Redesigning a minibinder for 3-methyl-2-oxobutanoate hydroxymethyltransferase

The target is 3-methyl-2-oxobutanoate hydroxymethyltransferase from Planctomycetota.

Target sequence: MPRDKITLATLVSRKRSRTPISMLTAYDFPTAQIEEAAGVDCILVGDSAAQVVLGHDSTLRATMDYMVMIAAAVRRGAPGAFLLGDMPYLSFNITHQEAIRNAGRFMGEAGCDCVKIEGDARIADTVRAMTAATIPVMVHLGLRPQAVHQFGGYRAQGRDARSAQLLIDDAKRLEDAGACALLLEAVPPEPAKIIAESTALPVIGCGAGPHCDGHVVVLHDMLGLSAGPLPRFVKRYGDVRNDMSRAVSAYIADIQSRGYPGAEHVYQMEAGEAAKLRPAAPNRT

Starting binder sequence: MKKLKKKLIKLIKKFKGVDKKYVKEAIKVVKTSKTPDEILAKAYELLAKYGGYSYQSVNKMLRVINE

In silico complex, binder last:
């Protein structure tokens, strides 16, 4: 039996009742099915796919076509989840017309419920334009992977009073601009608490301490599928990389030993037909 | 609930740049709803139905409902 659809109203109700919101990334149909069946509230089709699926060293290589394609696959696997499409680098920063068109692809072609954009108060007019076009927008504050070159790396944000206060003020500005939700990445718990308590909007943390209304991590990191070191804030729940390695090695070994295929892995000829076969005729030249 | 509805109707009447038709529809949603969650659900439906009714307006309503 399919579950009831998770909507914006659902998420706001979860915050009001202090029921934690679960959020997790997904990038394909099979993992979306697993997350749907497990009852996750939100699925982010993250531009982190550029790294964890495609093997790039940053998110900057994610394209609109790729993100829409995998968002559609995730929607097919997770019909009930609140689905967010992550708008890739430069897809929302050129003109409002382009931002609306790009976001519209996530909504219409992929069946997303919301889009996510990275920014600060400087994108408030973009948020106004997108929401005026009926597009729900989650704004990602704090550590912003798409700004890696501007910041010279991936660093926690809001660790001093000045930068923390800027995050707090920007969250309010983006709410006033019409954002429907906020995401805080790599933000200390003190400013994150103030932000979460100062707004009626759902505030989702990614390494932002225990006071957010819900939390998100990259799927591959929490599964133990990622090859490199994990971010400090990730708890590992599986050892999938090792499990996959064992299965692949066992399959190869079975072929090498001629243990696979077994008798049960073949299609039999009809009775009497094998006896009619002859070796191939030799070439005459 | 009665107190909440009174606050919400007062807020809605102050919305600027919104057609009177949409203001009337929002007031009807508040009056006919039984719970705060029902008000929220119907407010989001009205927003989607009329396109750009105003996420800013819904966010203001959320503040009243959650305070």

Nothing here is measured in a lab: every structure and every outcome is a computer prediction.

1. Is a binder with Y44F, G51V, Y55F and L62Y predicted to bind better or worse than the starting design? Its Y44 is in helix 3, G51 in the following loop, and Y55 and L62 in helix 4. Their contacts are unknown, because the starting design has no reliable placement on the target. Worse: predicted binding drops. The variant cannot be placed either, so there are no contacts to explain why. The starting design stays.

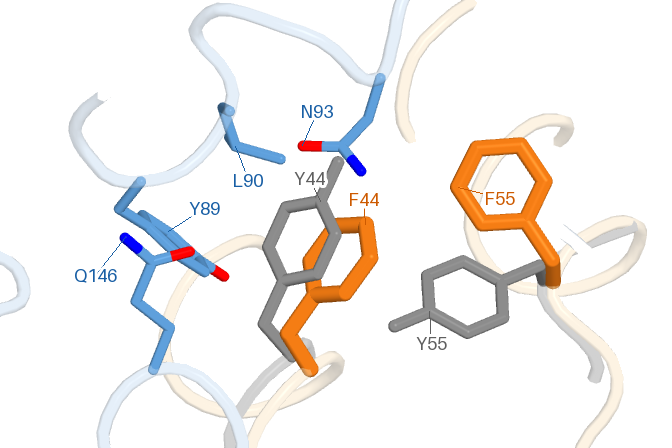
Binder replacements Y55F and Y44F near target Y89, L90, N93 and Q146, with the old binder laid onto the new pose; old side chains are gray, new ones orange and target residues blue. These views use one predicted model apiece and draw its polar contacts as dashes; the text follows the consensus of the predictions, so the two can differ.

2. Would Y44E in the binder's helix 3, with L62F and I65L in helix 4, be a step backward? None of the old residues has a known partner. Yes, binding is predicted to worsen. Trading a ring for an acid and reshaping two hydrophobic side chains leaves the binder's position uncertain, and all three replacements are dropped.

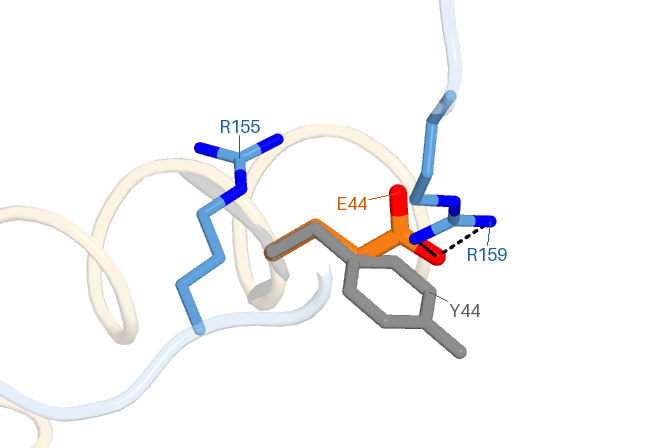
Binder replacement Y44E near target R155 and R159, with the old binder laid onto the new pose.

3. Do L40V in the binder's helix 3 and Q56R and N59W in helix 4 tighten or loosen the modelled complex? Again, the old residues have no dependable contacts. The modelled complex loosens. A smaller hydrophobic group, an added positive charge and a bulky ring bring no clear docking site, so the cause stays open and the starting design remains.

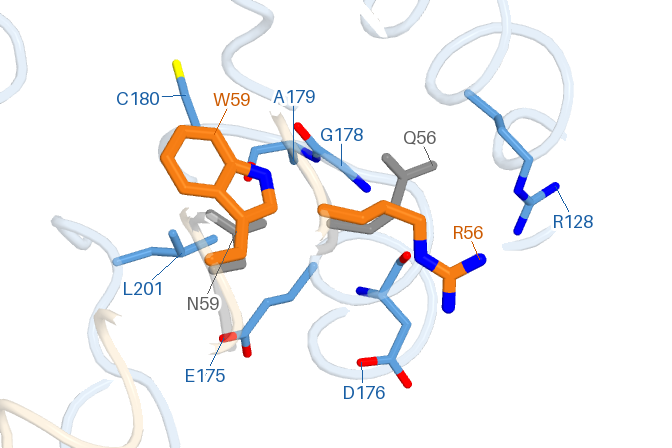
Binder replacements N59W and Q56R, with target residues including R128, E175, D176 and C180.

4. How does predicted binding change with Y53D in the binder's loop and L62I and N66S in helix 4, three more positions with no established contacts? It improves, and the binder now has a credible place on the target. Its I62 rests against target V12 and A200, its S66 grazes target R16, and its D53 has no consistent partner. Branched, nonpolar isoleucine plausibly suits that small hydrophobic patch, but the three replacements share the credit. This becomes the best design so far.

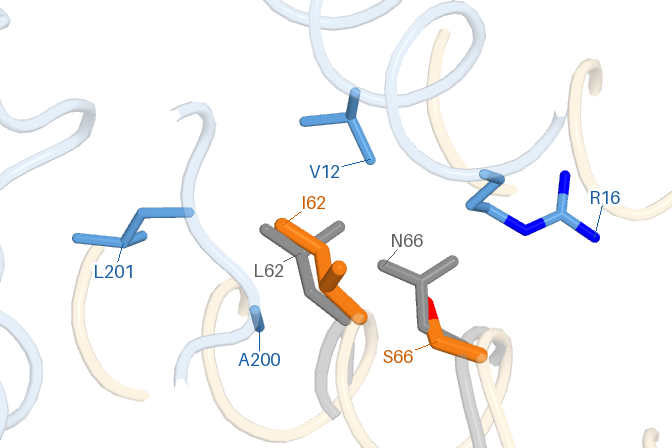
Binder replacements L62I and N66S beside target V12, R16, A200 and L201.

5. Would L47V set the binder back? Its L47, in helix 3, only brushes target T134. No, the prediction is a step forward. The shorter valine brushes the same residue, while binder Y55 loses its packing against target C180. These contacts do not explain the gain, though a smaller side chain might let the binder's helices settle differently. L47V is kept.

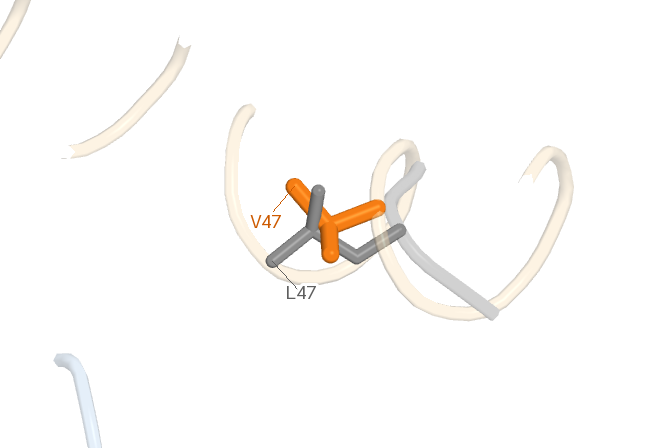
Binder replacement L47V, with no target residue close enough to draw.

6. Does the modelled complex tighten or loosen with A41E, G51P, S54T and Q56P? Binder A41 in helix 3 grazes target A9, and loop residue G51 grazes target A132 and T134. In the binder's helix 4, S54 has no regular partner, while Q56 lies against target A177 and G178 and hydrogen-bonds to the A177 backbone. The modelled complex tightens. Binder E41 now packs against target A9, P51 keeps the light loop contacts, and T54 stays free. Binder P56 gives up the hydrogen bond but still meets target G178. Glutamate's longer reach may help, and the prolines may stiffen the loop and the start of helix 4, though neither idea is tested alone. All four carry forward.

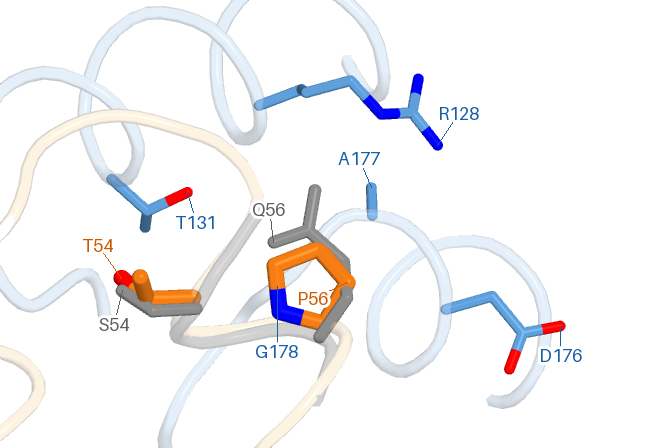
Binder replacements Q56P and S54T beside target R128, T131, D176, A177 and G178.

7. Is a variant with E41F, Y55F and I65L expected to bind better or worse than the best design so far? Binder E41 touches target A9, and in helix 4, binder Y55 lies on target T131, T134, P136 and G178, and binder I65 on target R16. Neither: predicted binding is about the same. Binder F41 adds target T10 and S13, F55 adds target L8 and C180, and L65 makes a backbone hydrogen bond to target R16. Meanwhile target S13 gains packing from binder L40 but loses its hydrogen bond with binder D37. Gains and losses may cancel, and the replacements are not kept.

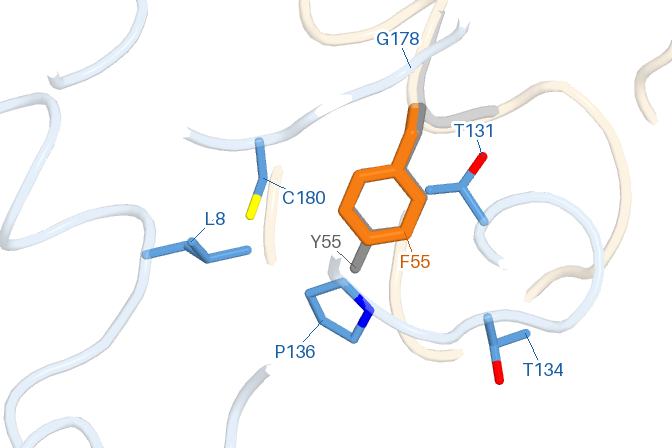
Binder replacement Y55F among target L8, T131, T134, P136, G178 and C180.

8. Would K3E, A26M and S57N be a step backward? They sit in binder helices 1, 2 and 4, respectively, where the old residues make no lasting contact with the target. No, predicted binding moves forward. The new residues do not engage the target either, and binder Y55 loses its packing on target T134, so the contacts offer no explanation. An effect on the binder's own fold or charge is possible. All three join the best design so far.

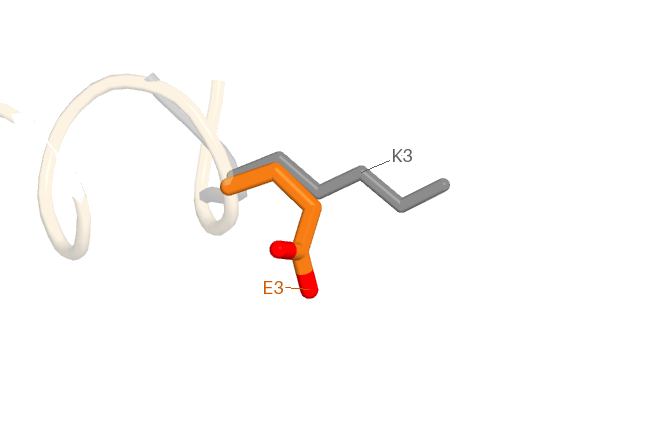
Binder replacement K3E, with no target residue close enough to draw.

9. Does Y22F tighten or loosen the computed complex? Binder Y22, in helix 2, has no stable contact with the target. Neither: the computed complex is essentially unchanged. Phenylalanine also finds no partner, which suggests that the missing hydroxyl matters little to the interface. Tyrosine stays.

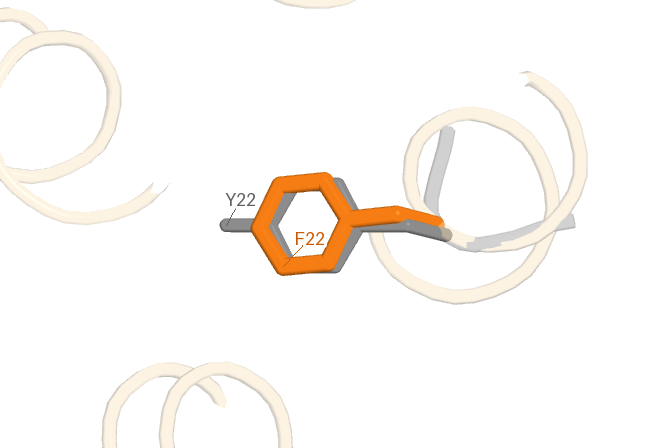
Binder replacement Y22F, with no target residue close enough to draw.

10. Is predicted binding better or worse with A48P, I62V, I65E and S66G? Binder A48 in helix 3 skims target T134. In the binder's helix 4, I62 packs against target V12 and A200, I65 leans on target R16, and S66 lightly meets target R16 and A200. Predicted binding is far worse, and the binder can no longer be placed reliably. Proline within a helix tends to break it, glycine can fray a helix end, and the other two replacements remove hydrophobic surface. Any of these could contribute, and none is kept.

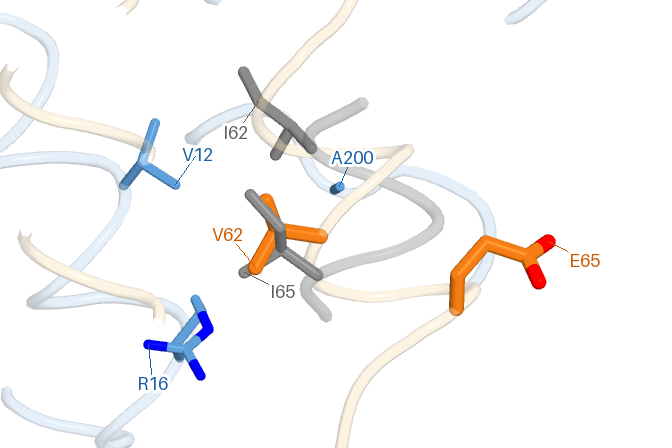
Binder replacements I62V and I65E near target V12, R16 and A200, with the variant laid onto the earlier design's pose.

11. Would the binder lose ground with L40T, P51L and G52E? Its L40, in helix 3, rests on target V12. In its loop, P51 grazes target A132 and T134, and G52 shares a backbone-to-backbone hydrogen bond with target A132. Yes, predicted binding worsens sharply, leaving no trustworthy docking position. Threonine may be too small and polar to replace leucine, and the loop may need its proline and glycine to hold its shape. This round cannot separate those effects, and the variant is set aside.

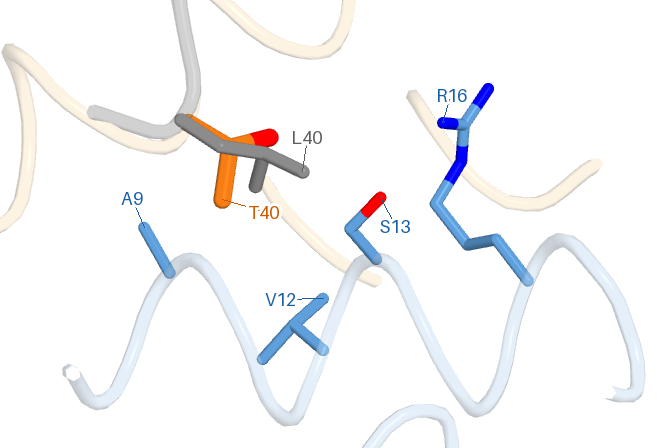
Binder replacement L40T near target A9, V12, S13 and R16, with the variant laid onto the earlier design's pose.

12. Do Y55F, R63K and I65T, all in the binder's helix 4, make the modelled complex tighter or looser? Binder Y55 covers target T131, P136, G178 and C180, and binder I65 meets target R16. Binder R63 forms a salt bridge with target E175, hydrogen-bonds to the backbone of target S198, and lies against target K172 despite their like charges. The modelled complex is looser. Binder F55 keeps tyrosine's contacts and adds target T134, but K63 only skims target S198 and A200, and T65 hardly reaches target R16. Binder E41 also loses its packing on target A9. A likely cause is that lysine cannot reproduce the bonds of arginine's broad, forked tip, although the weaker contact at position 65 may matter too. The best design so far stands.

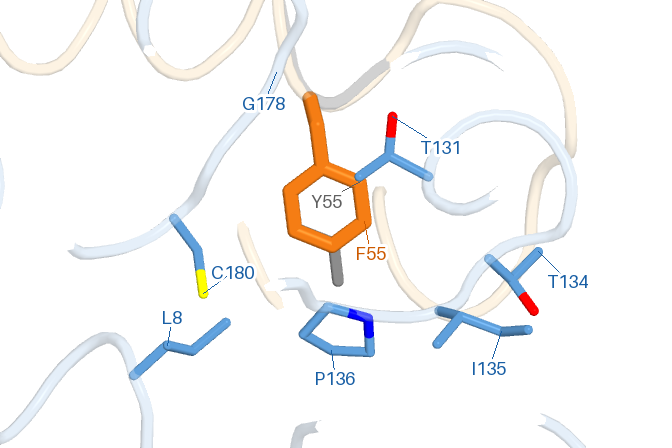
Binder replacement Y55F among target L8, T131, T134, I135, P136, G178 and C180.

13. Should we expect better or worse binding from L40F, D53E, Y55K and P56D? Binder L40 touches target V12, and binder D53 by now forms a salt bridge from the loop to target R128. Binder Y55 lies on target T131, P136, G178 and C180, and binder P56 on target A177 and G178. Much worse: predicted binding falls steeply and the placement becomes uncertain. Putting charges where two rings meet a largely uncharged surface is a plausible cause, though phenylalanine could also crowd position 40 and glutamate could shift the salt bridge. All four are discarded.

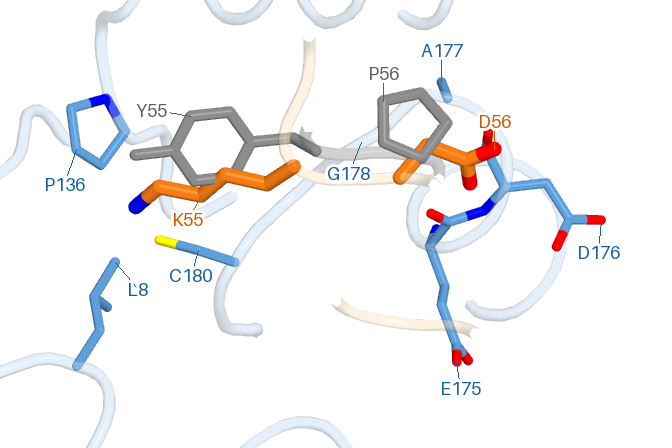
Binder replacements Y55K and P56D near target residues including P136, A177, G178 and C180, with the variant laid onto the earlier design's pose.

14. Would G52M be a step backward? This glycine in the binder's loop bonds through its backbone to the backbone of target A132. Yes, predicted binding worsens greatly. Yet methionine keeps that hydrogen bond, and binder D53 even gains packing against target R128, so the contacts do not account for the loss. Glycine can adopt backbone angles that strain other residues, and the loop may depend on that freedom. This would also fit round 11, which includes G52E. Glycine stays.

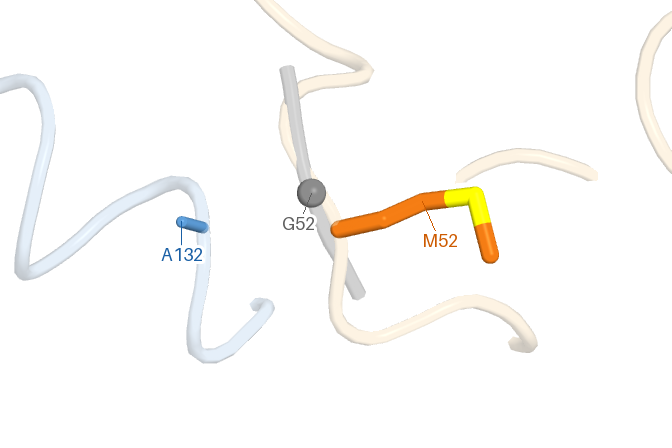
Binder replacement G52M beside target A132.

The best design overall comes from round 8 and carries K3E, A26M, A41E, L47V, G51P, Y53D, S54T, Q56P, S57N, L62I and N66S. It is predicted to bind far better than the start, with a confidently modelled interface.

Final binder sequence: MKELKKKLIKLIKKFKGVDKKYVKEMIKVVKTSKTPDEILEKAYELVAKYPGDTYPNVNKMIRVISE

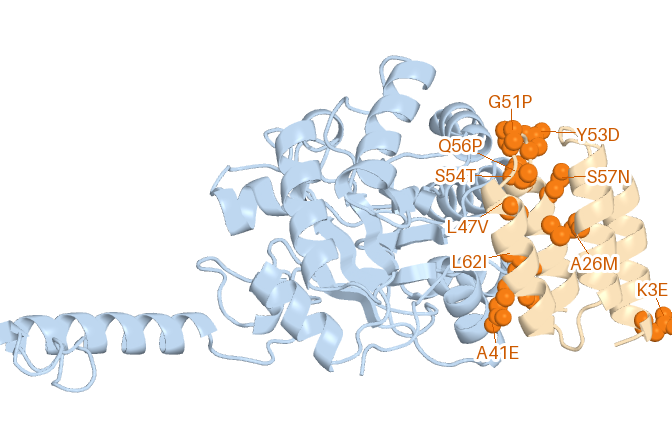
The whole final complex, with the target pale blue, the binder pale orange and side chains that differ from the start as orange spheres.

What does this target want from a binder? The predictions favor an interface built from helix 3, helix 4 and the loop between them. On the binder's helix 3, that means hydrophobic L40 against target V12, the ring of Y44 against target L8, A9 and V12, and a side chain long enough to reach target A9, as E41 does. Acidic binder D37 adds a hydrogen bond to target S13 and a salt bridge to target R16.

In the binder's loop, the predictions favor G52 beside the backbone of target A132, a preference tested on its own, and acidic D53 facing target R128. Just before the loop, valine is preferred to leucine at binder position 47.

On the binder's helix 4, they favor an aromatic ring at 55 over the patch around target P136, compact P56 against target A177 and G178, and hydrophobic side chains at 62, on target V12 and A200, and at 65, along target R16. Polar binder N59 bonds to the backbone of target E175 and A179, while binder R63 links target E175 and S198.

Most of these preferences rest on modelled contacts or grouped replacements, so they are tentative. With that caution, the predictions argue against replacing binder G52, placing proline inside helix 3, putting charges at 55 and 56, swapping R63 for lysine, or making positions 40 and 65 polar.